Designing a nanobody against an Acinetobacter spore coat protein U/FanG domain-containing protein

The target, an Acinetobacter spore coat protein U/FanG domain-containing protein: MKLRIATLFGVVMLSVALSHADSIANTFNVSITVKESCDIRTLTATDIDFGTVTQAAQNAYNSGQLNVACTSGTSYAIALQSSRKMVNIADPTVQVPYTLFQDSNYSKVWGSDSGTGLSQIGTGETQMIKIWGKVDAQDTAVPAGQYLDTVTAIVTY

The starting nanobody, numbered sequentially along the chain: EVQLVESGGGLVQPGGSLRLSCAASGGTIYDTVNGWFRQAPGKEREFVAAIRASGGVTAYADSVKGRFTISADNSKNTAYLQMNSLKPEDTAVYYCAKDKDFKYADWGQGTLVTVSS

Predicted starting complex, target first:
């Protein structure tokens, strides 16, 4: 087998100060670094709760956040997969559409695949990434009730 | 096919500055991640800095934070690495890279930076 990997460096220092002994010991490290490009266990998200709104009165806005950790320099994208419709918990035929955005100006839609999702660069630490949500006023002209959707965040790297 | 050409390397004294350029052709750097990596003799290639040109998002290795600044000029299709407060340990061949499908797939030929008295 040809060695194609950099030499393992090891220092396990066992320095024995042998007064009047005839032996000398020296040590070296053997180490390996195993790194994850992105740690899926740190992908967490907050809810986005638009709160209570009056039917058709005003646009509703709110934000949530994702926490993602990828190794420094790792290019990655986050897709948010959902139907983009909150469904009435008592009547699934009644829905409120919503839009998710990549920016605080609500100008770049957050898509459901890696090509239309948010592109990012890992820093080696947890990155807090905001998600901006919007519900158009006219879309709240629906029966009173609670409306809910579940969003799946997928990190591609 | 995207081609990347680095320039701006050279010999500089400790504490000095250099600006590296990575000019791209055959494709735009807009909406891509452009990275700088370096490799000293006998060492593994290591990440230095990266930028997503369209949004200005940057990342830096801990060893260069506060000393190096990455930027992009979309009109010139070029990424830059401003290296300040250079140290002998910054001596390396510096490579520009561009991602494709979330992997750094396009690489330049490298430019040598030597920091010594």
């Amino acid at each position: 087998m040809k060695l194609r990997i950099a030499t393992l460096f090891g220092v396990v220092m066992l320095s024995v100060a042998l007064s009047h002994a005839d032996s000398i010991a020296n040590t070296f490290n053997v180490s390996i670094t195993v790194k994850e490009s992105c740690d899926i266990r740190t992908l967490t998200a907050t809810d986005i709760d638009f709160g209570t709104v009056t039917q058709a009165a005003q646009n509703a806005y709110n934000s949530g956040q994702l926490n993602v950790a990828c190794t420094s320099g790792t290019s990655y994208a986050i897709a948010l997969q959902s139907s983009r419709k909150m469904v009435n918990i008592a009547d699934p035929t009644v829905q409120v559409p919503y839009t998710l955005f990549q920016d605080s100006n609500y100008s770049k839609v957050w898509g459901s695949d890696s090509g239309t999702g948010l592109s990012q660069i890992g820093t080696g630490e947890t990155q807090m990434i905001k998600i901006w949500g919007k519900v158009d006023a006219q879309d709240t002209a629906v029966p009173a009730g609670q409306y809910l959707d579940t969003v799946t965040a997928i990190v591609t790297y | 096919e995207v081609q990347l050409v680095e320039s701006g390397g050279g010999l500089v004294q400790p504490g000095g500055s250099l600006r590296l350029s990575c000019a791209a052709s055959g494709g735009t750097i807009y909406d891509t991640v452009n990275g700088w990596f370096r490799q000293a003799p006998g060492k593994e290639r290591e990440f230095v800095a990266a930028i997503r040109a369209s949004g200005g998002v940057t990342a830096y290795a801990d060893s260069v934070k506060g000393r190096f600044t990455i930027s992009a000029d979309n009109s010139k299709n070029t990424a830059y690495l401003q290296m300040n407060s250079l140290k002998p340990e910054d001596t390396a061949v510096y490579y520009c890279a561009k991602d494709k499908d979330f992997k750094y797939a396009d690489w330049g030929q490298g430019t040598l930076v030597t920091v010594s008295s």

No binding measurements were used here; every structure and effect is a prediction.

The first mutant, p.Ile51Trp/p.Ala59Gln/p.Asp99Asn, was predicted to make binding weaker than in the starting design, which remained the incumbent. In the nanobody's CDR2, Ile51 had grazed target Ile121 and Ala59 had packed against it, while Asp99 in CDR3 had hydrogen-bonded to target Ser75. The mutant could not be placed reliably, so any role for the added bulk was conjecture.

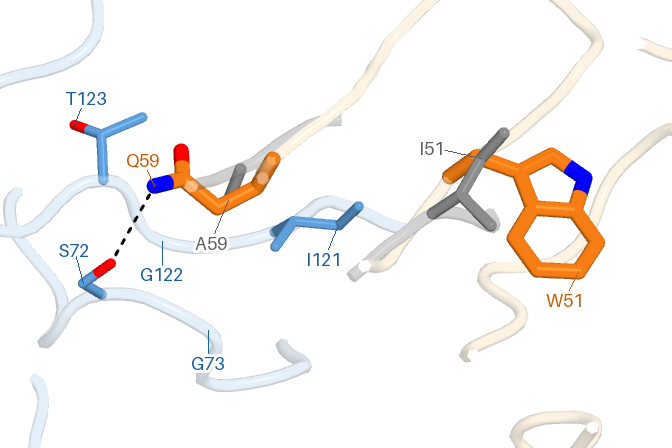
Swaps p.Ala59Gln/p.Ile51Trp near target Ser72, Ile121 and Thr123, with old side chains gray, new ones orange and target residues blue. Each close-up shows one of several predicted models, with close polar atoms joined by dashes; some don't hold up in repeat predictions, and the text doesn't count them.

The swaps p.Val33Tyr/p.Ala59Asn/p.Phe102Thr were classed as affinity-reducing by prediction. Val33 in CDR1 and Ala59 had both rested on target Ile121, and Phe102 in CDR3 had covered target Tyr76, Ala77, Ser114, Thr156 and Tyr157. No dependable pose emerged. Larger, more polar neighbors may have suited the hydrophobic Ile121 poorly.

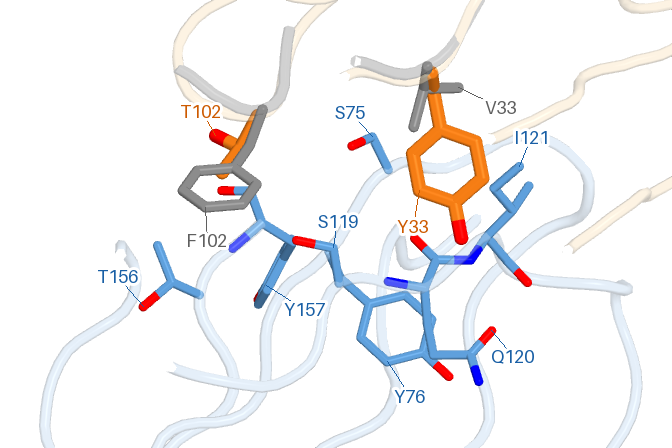
Swaps p.Phe102Thr/p.Val33Tyr, overlaid on the incumbent's pose, with target Tyr76, Ile121 and Tyr157.

With p.Val57Ser/p.Asp99Tyr/p.Phe102Trp, modelled binding deteriorated versus the incumbent. Val57 in CDR2 had only brushed target Gln120 and Ile121. The other swaps put large rings in place of the hydrogen bond donor or acceptor at 99 and the phenyl group at 102, possibly crowding CDR3, although the pose was too uncertain to tell.

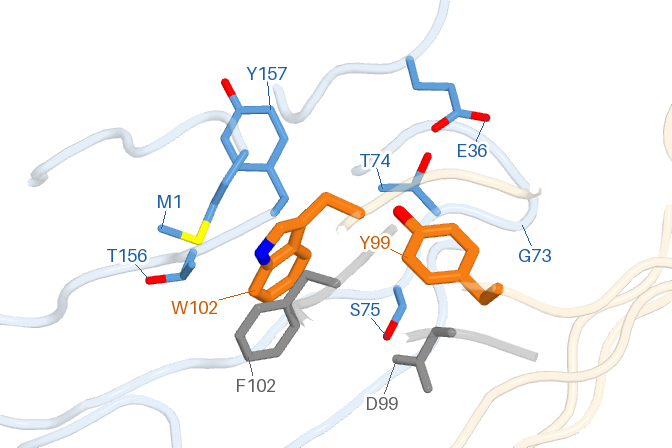
Swaps p.Phe102Trp/p.Asp99Tyr with target Ser75, Thr156 and Tyr157.

The p.Val33Pro/p.Arg52Tyr mutant was expected to gain a great deal of affinity and became the incumbent. Arg52 in CDR2 had packed on target Ser119, with its positive charge close to that of target Lys108. Tyr52 removed this pairing and spread across Ser119, Gln120 and Ile121, while Pro33 kept valine's contact with Ile121. Nanobody Val57 now packed on Gln120 and Ile121, and Gly55 gained a backbone hydrogen bond to Gln120. Relieved repulsion and a more rigid CDR1 could both have contributed.

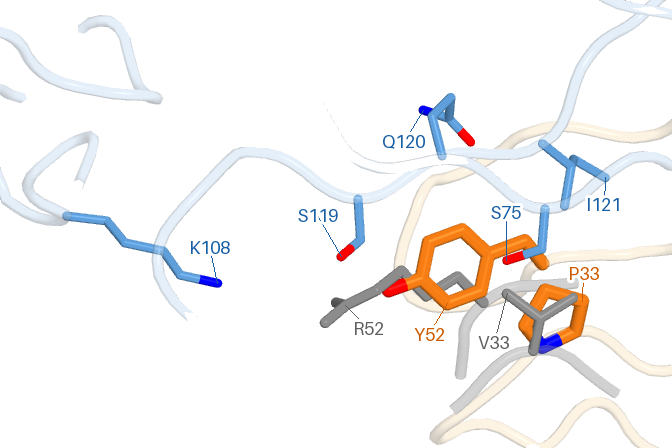
Swaps p.Arg52Tyr/p.Val33Pro with target Lys108 and Ser119 to Ile121.

The combination p.Pro33Ile/p.Thr58Ile/p.Phe102Gly made predicted binding much weaker. Thr58 in CDR2 had lain at the fringe of target Ile121 and Thr123. No credible complex formed, but glycine left no side chain to cover the patch around target Tyr76 and Tyr157, a plausible cost alongside the loss of proline.

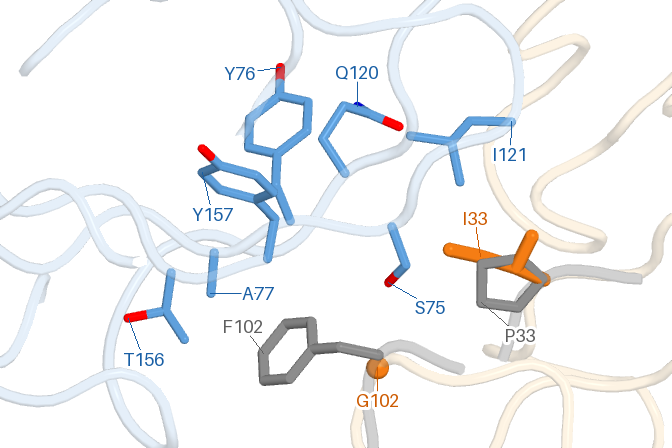
Swaps p.Phe102Gly/p.Pro33Ile, overlaid on the incumbent's pose, with target Tyr76, Ile121 and Tyr157.

The computed verdict on p.Ala59Val/p.Phe102Gln was strongly affinity-reducing. In the incumbent, Ala59 packed on target Ser72, and Phe102 reached from Ser75 to Tyr157. The mutant had no trustworthy pose, so contacts did not explain the result, which applied only to this pair in this background.

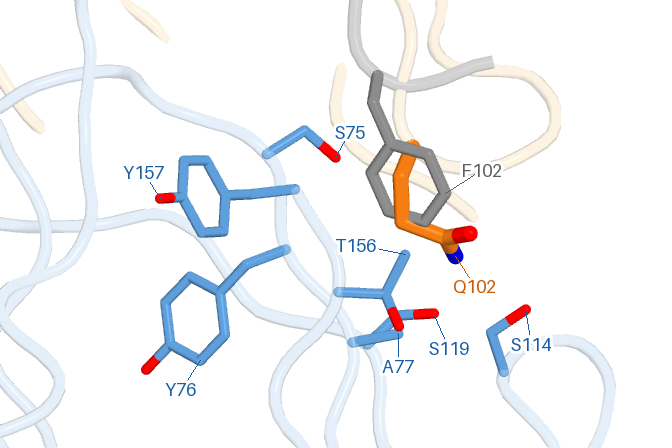
Swap p.Phe102Gln with target Ser75, Tyr76, Ala77 and Tyr157.

For p.Pro33Ile/p.Ala50Pro, predicted binding fell far below the incumbent's, and no pose was settled. Pro33 had packed on target Ile121, and Ala50 had lightly touched Gly73 and Ile121. Proline lacks a backbone amide hydrogen and may have disturbed the strand at the start of CDR2.

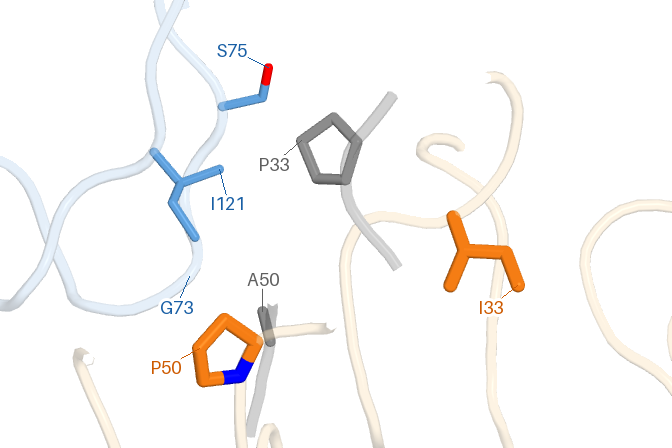
Swaps p.Pro33Ile/p.Ala50Pro, overlaid on the incumbent's pose, with target Gly73, Ser75 and Ile121.

The p.Ile51Arg/p.Tyr52Arg/p.Tyr104Gln mutant was expected to lose much of its affinity. It gave up Tyr52, which had covered target Ser119 to Ile121, and Tyr104 in CDR3, which had hydrogen-bonded to the backbone of target Gly73. With no reliable pose, renewed repulsion from target Lys108 was a reasonable but unconfirmed explanation.

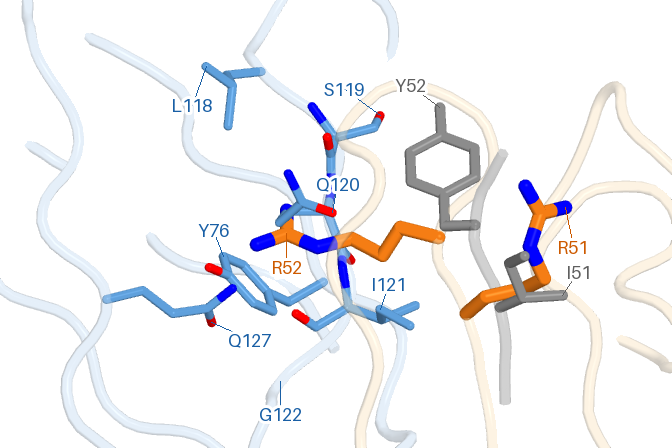
Swaps p.Tyr52Arg/p.Ile51Arg, overlaid on the incumbent's pose, with target Ser119, Gln120 and Ile121.

The pair p.Ile51Leu/p.Tyr52Phe made little difference to predicted binding, and the incumbent stayed. Leu51 skimmed target Ile121 as isoleucine had, and Phe52 packed on the same target residues as tyrosine. The hydroxyl therefore seemed dispensable.

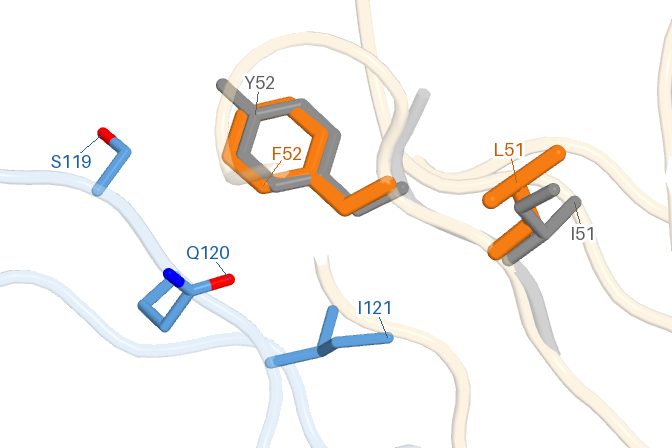
Swaps p.Tyr52Phe/p.Ile51Leu with target Ser119, Gln120 and Ile121.

The swaps p.Gly55Tyr/p.Ala59His were rated sharply affinity-reducing in the model. The backbone of Gly55 in CDR2 had bonded to target Gln120, and Ala59 had sat against target Ser72. Rings may have been too large for these close approaches, though the mutant could not be positioned with confidence.

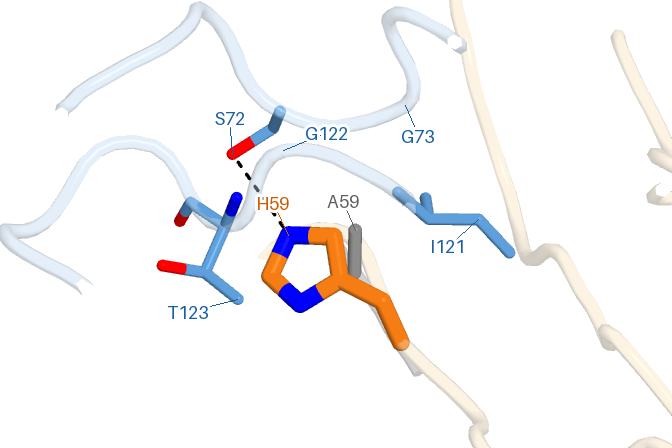
Swap p.Ala59His with target Ser72, Gly73 and Ile121 to Thr123.

With p.Gly55Ser/p.Asp99Ser/p.Phe102Gln, computed binding improved, and this mutant became the incumbent. Ser55 maintained a hydrogen bond to target Gln120. Asp99 had by then been making only faint contact with target Ser75, and Ser99 restored a hydrogen bond there. Gln102 retained phenylalanine's contacts except for target Ser114. Since glutamine had earlier fared badly alongside Val59, its value probably depended on the accompanying residues.

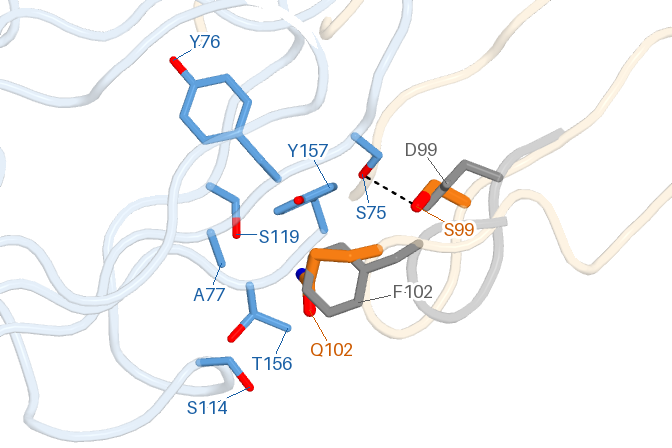
Swaps p.Phe102Gln/p.Asp99Ser with target Ser75, Tyr76, Ser114 and Tyr157.

The p.Ile51Val/p.Tyr52Trp mutant was predicted to lose affinity heavily and yielded no convincing pose. Ile51 had been marginal to the interface, whereas Tyr52 lay directly on target Ser119 to Ile121. Tryptophan's double ring may have exceeded the space there, although an effect of Val51 could not be excluded.

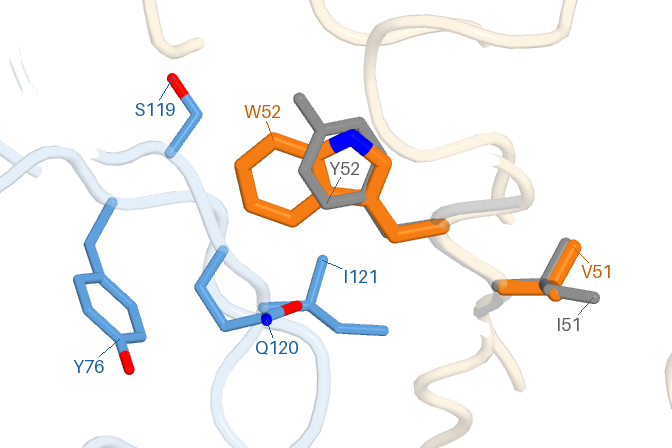
Swaps p.Tyr52Trp/p.Ile51Val, overlaid on the incumbent's pose, with target Ser119 to Ile121.

Introducing p.Ala59Val/p.Gln102Thr made modelled binding weaker. Val59 turned alanine's glancing contacts into packing on target Ser72, Ile121 and Thr123, and nanobody Ala50 closed on Ile121. However, the shorter Thr102 no longer packed on target Ser75, nanobody Val57 lost its packing on Ile121, and the backbone hydrogen bond from framework Tyr60 to Ser72 disappeared. The losses apparently outweighed the gains.

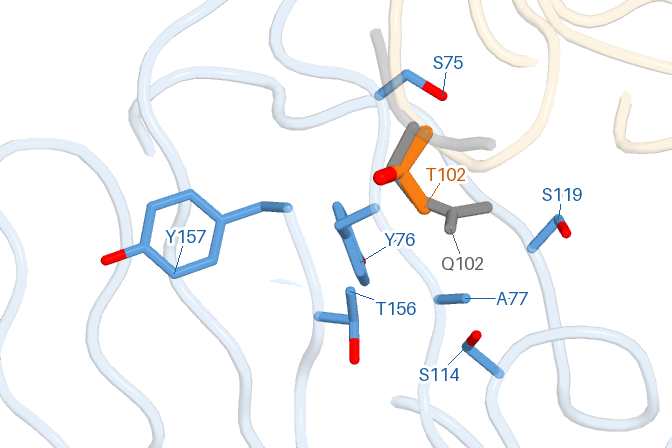
Swap p.Gln102Thr with target Ser75, Tyr76, Thr156 and Tyr157.

The pair p.Pro33His/p.Tyr104Thr was predicted to be strongly affinity-reducing. It replaced both the compact ring on target Ile121 and the hydrogen bond partner of target Gly73. Threonine was probably too short to reach that backbone, but no firm pose was available to show it.

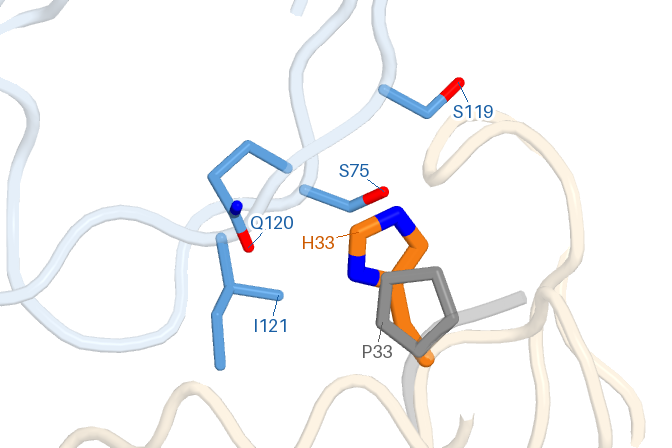
Swap p.Pro33His, overlaid on the incumbent's pose, with target Ser75 and Ser119 to Ile121.

For p.Tyr52Ile/p.Ala59Val, predicted binding improved over the incumbent, and both swaps were carried forward. Ile52 still covered target Ser119 to Ile121, so an aromatic ring was not required. Val59 packed on target Ile121 and Thr123, nanobody Ala50 on Ile121, and Tyr104 on target Ser75. The hydrogen bonds from Ser55 to target Gln120 and from Tyr60 to target Ser72 were lost, suggesting that closer aliphatic packing around Ile121 more than compensated.

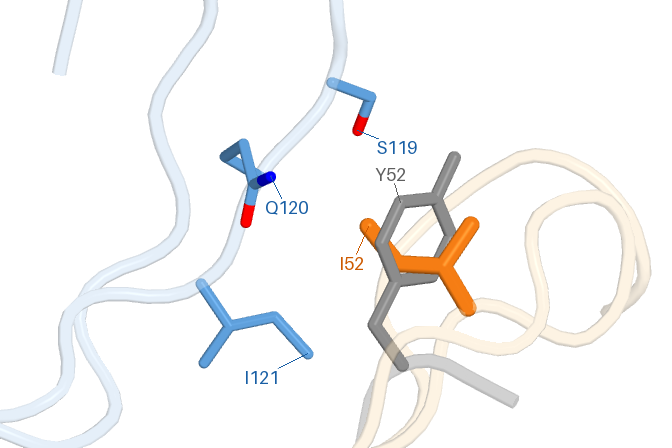
Swap p.Tyr52Ile with target Ser119, Gln120 and Ile121.

The p.Asp31Val/p.Thr32Val/p.Pro33Val mutant was expected to lose considerable affinity. Asp31 and Thr32 in CDR1 had grazed target Ser119, and their replacements made no consistent contact. Val33 packed on target Ser75 and Ile121 just as proline had, yet Ser99 lost its hydrogen bond to Ser75 and Tyr104 its packing there. Changing CDR1 may thus have unsettled CDR3.

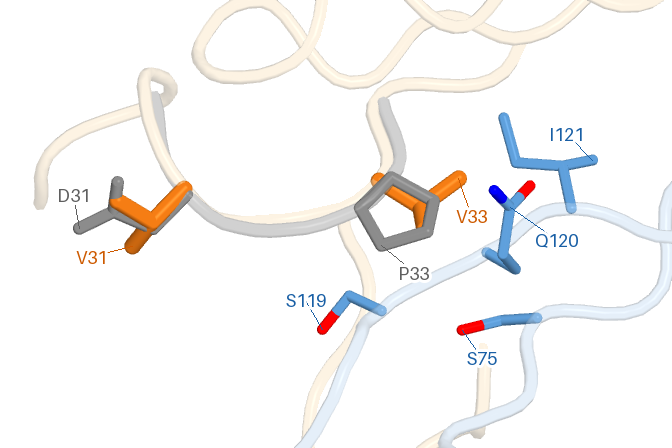
Swaps p.Pro33Val/p.Asp31Val with target Ser75, Ser119 and Ile121.

The swaps p.Gln102Thr/p.Tyr104His made predicted binding much weaker and left the pose unresolved. Gln102 had spanned target Ser75 to Ala77, Thr156 and Tyr157, while Tyr104 had engaged Gly73 and Ser75. Shortening both side chains probably loosened the hold of CDR3.

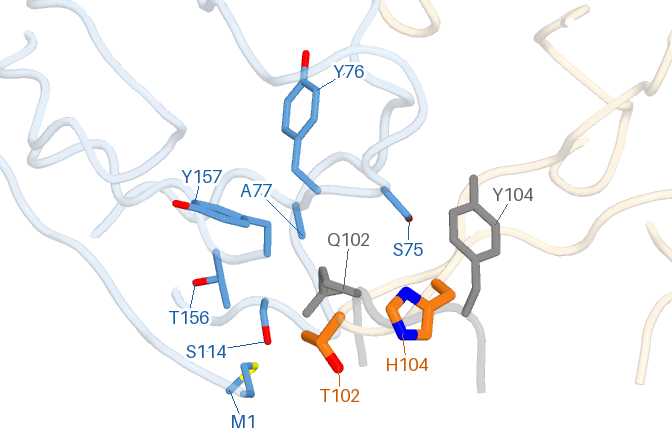
Swaps p.Gln102Thr/p.Tyr104His with target Ser75, Tyr76 and Tyr157.

The best design overall was therefore p.Val33Pro/p.Arg52Ile/p.Gly55Ser/p.Ala59Val/p.Asp99Ser/p.Phe102Gln. It was predicted to bind far better than the starting nanobody, with moderate confidence in its interface.

Its sequence: EVQLVESGGGLVQPGGSLRLSCAASGGTIYDTPNGWFRQAPGKEREFVAAIIASSGVTVYADSVKGRFTISADNSKNTAYLQMNSLKPEDTAVYYCAKSKDQKYADWGQGTLVTVSS

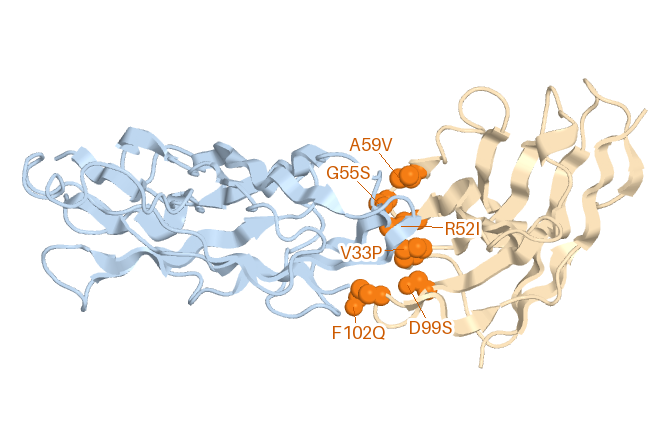
The final complex, with the target pale blue, the nanobody pale orange and side chains that differ from the start as orange spheres.

The predictions favored surrounding target Ile121 with compact nonpolar side chains, supplied by nanobody Pro33, Ala50, Ile52, Val57 and Val59. Position 52 suited an uncharged residue able to cover target Ser119 to Ile121, whether isoleucine, tyrosine or phenylalanine. Valine at 59 appeared in both gains and losses, so it depended on context.

Around target Ser75, the predictions favored precise polar contacts: a small hydrogen-bonding Ser99, Tyr104 reaching the Gly73 backbone, and a residue at 102 long enough to span Ser75, Tyr76 and Tyr157, such as glutamine or phenylalanine. Framework Phe47 on target Ser72 and Gly73, and a hydrogen bond from nanobody Lys103 to the backbone of target Tyr157, completed the interface.

They disfavored positive charge near target Lys108, tryptophan at 51 or 52, rings at 55, 59 or 99, short side chains at 102, and replacing Pro33 or Tyr104. Because every mutant combined several swaps, these preferences remained inferences about individual positions.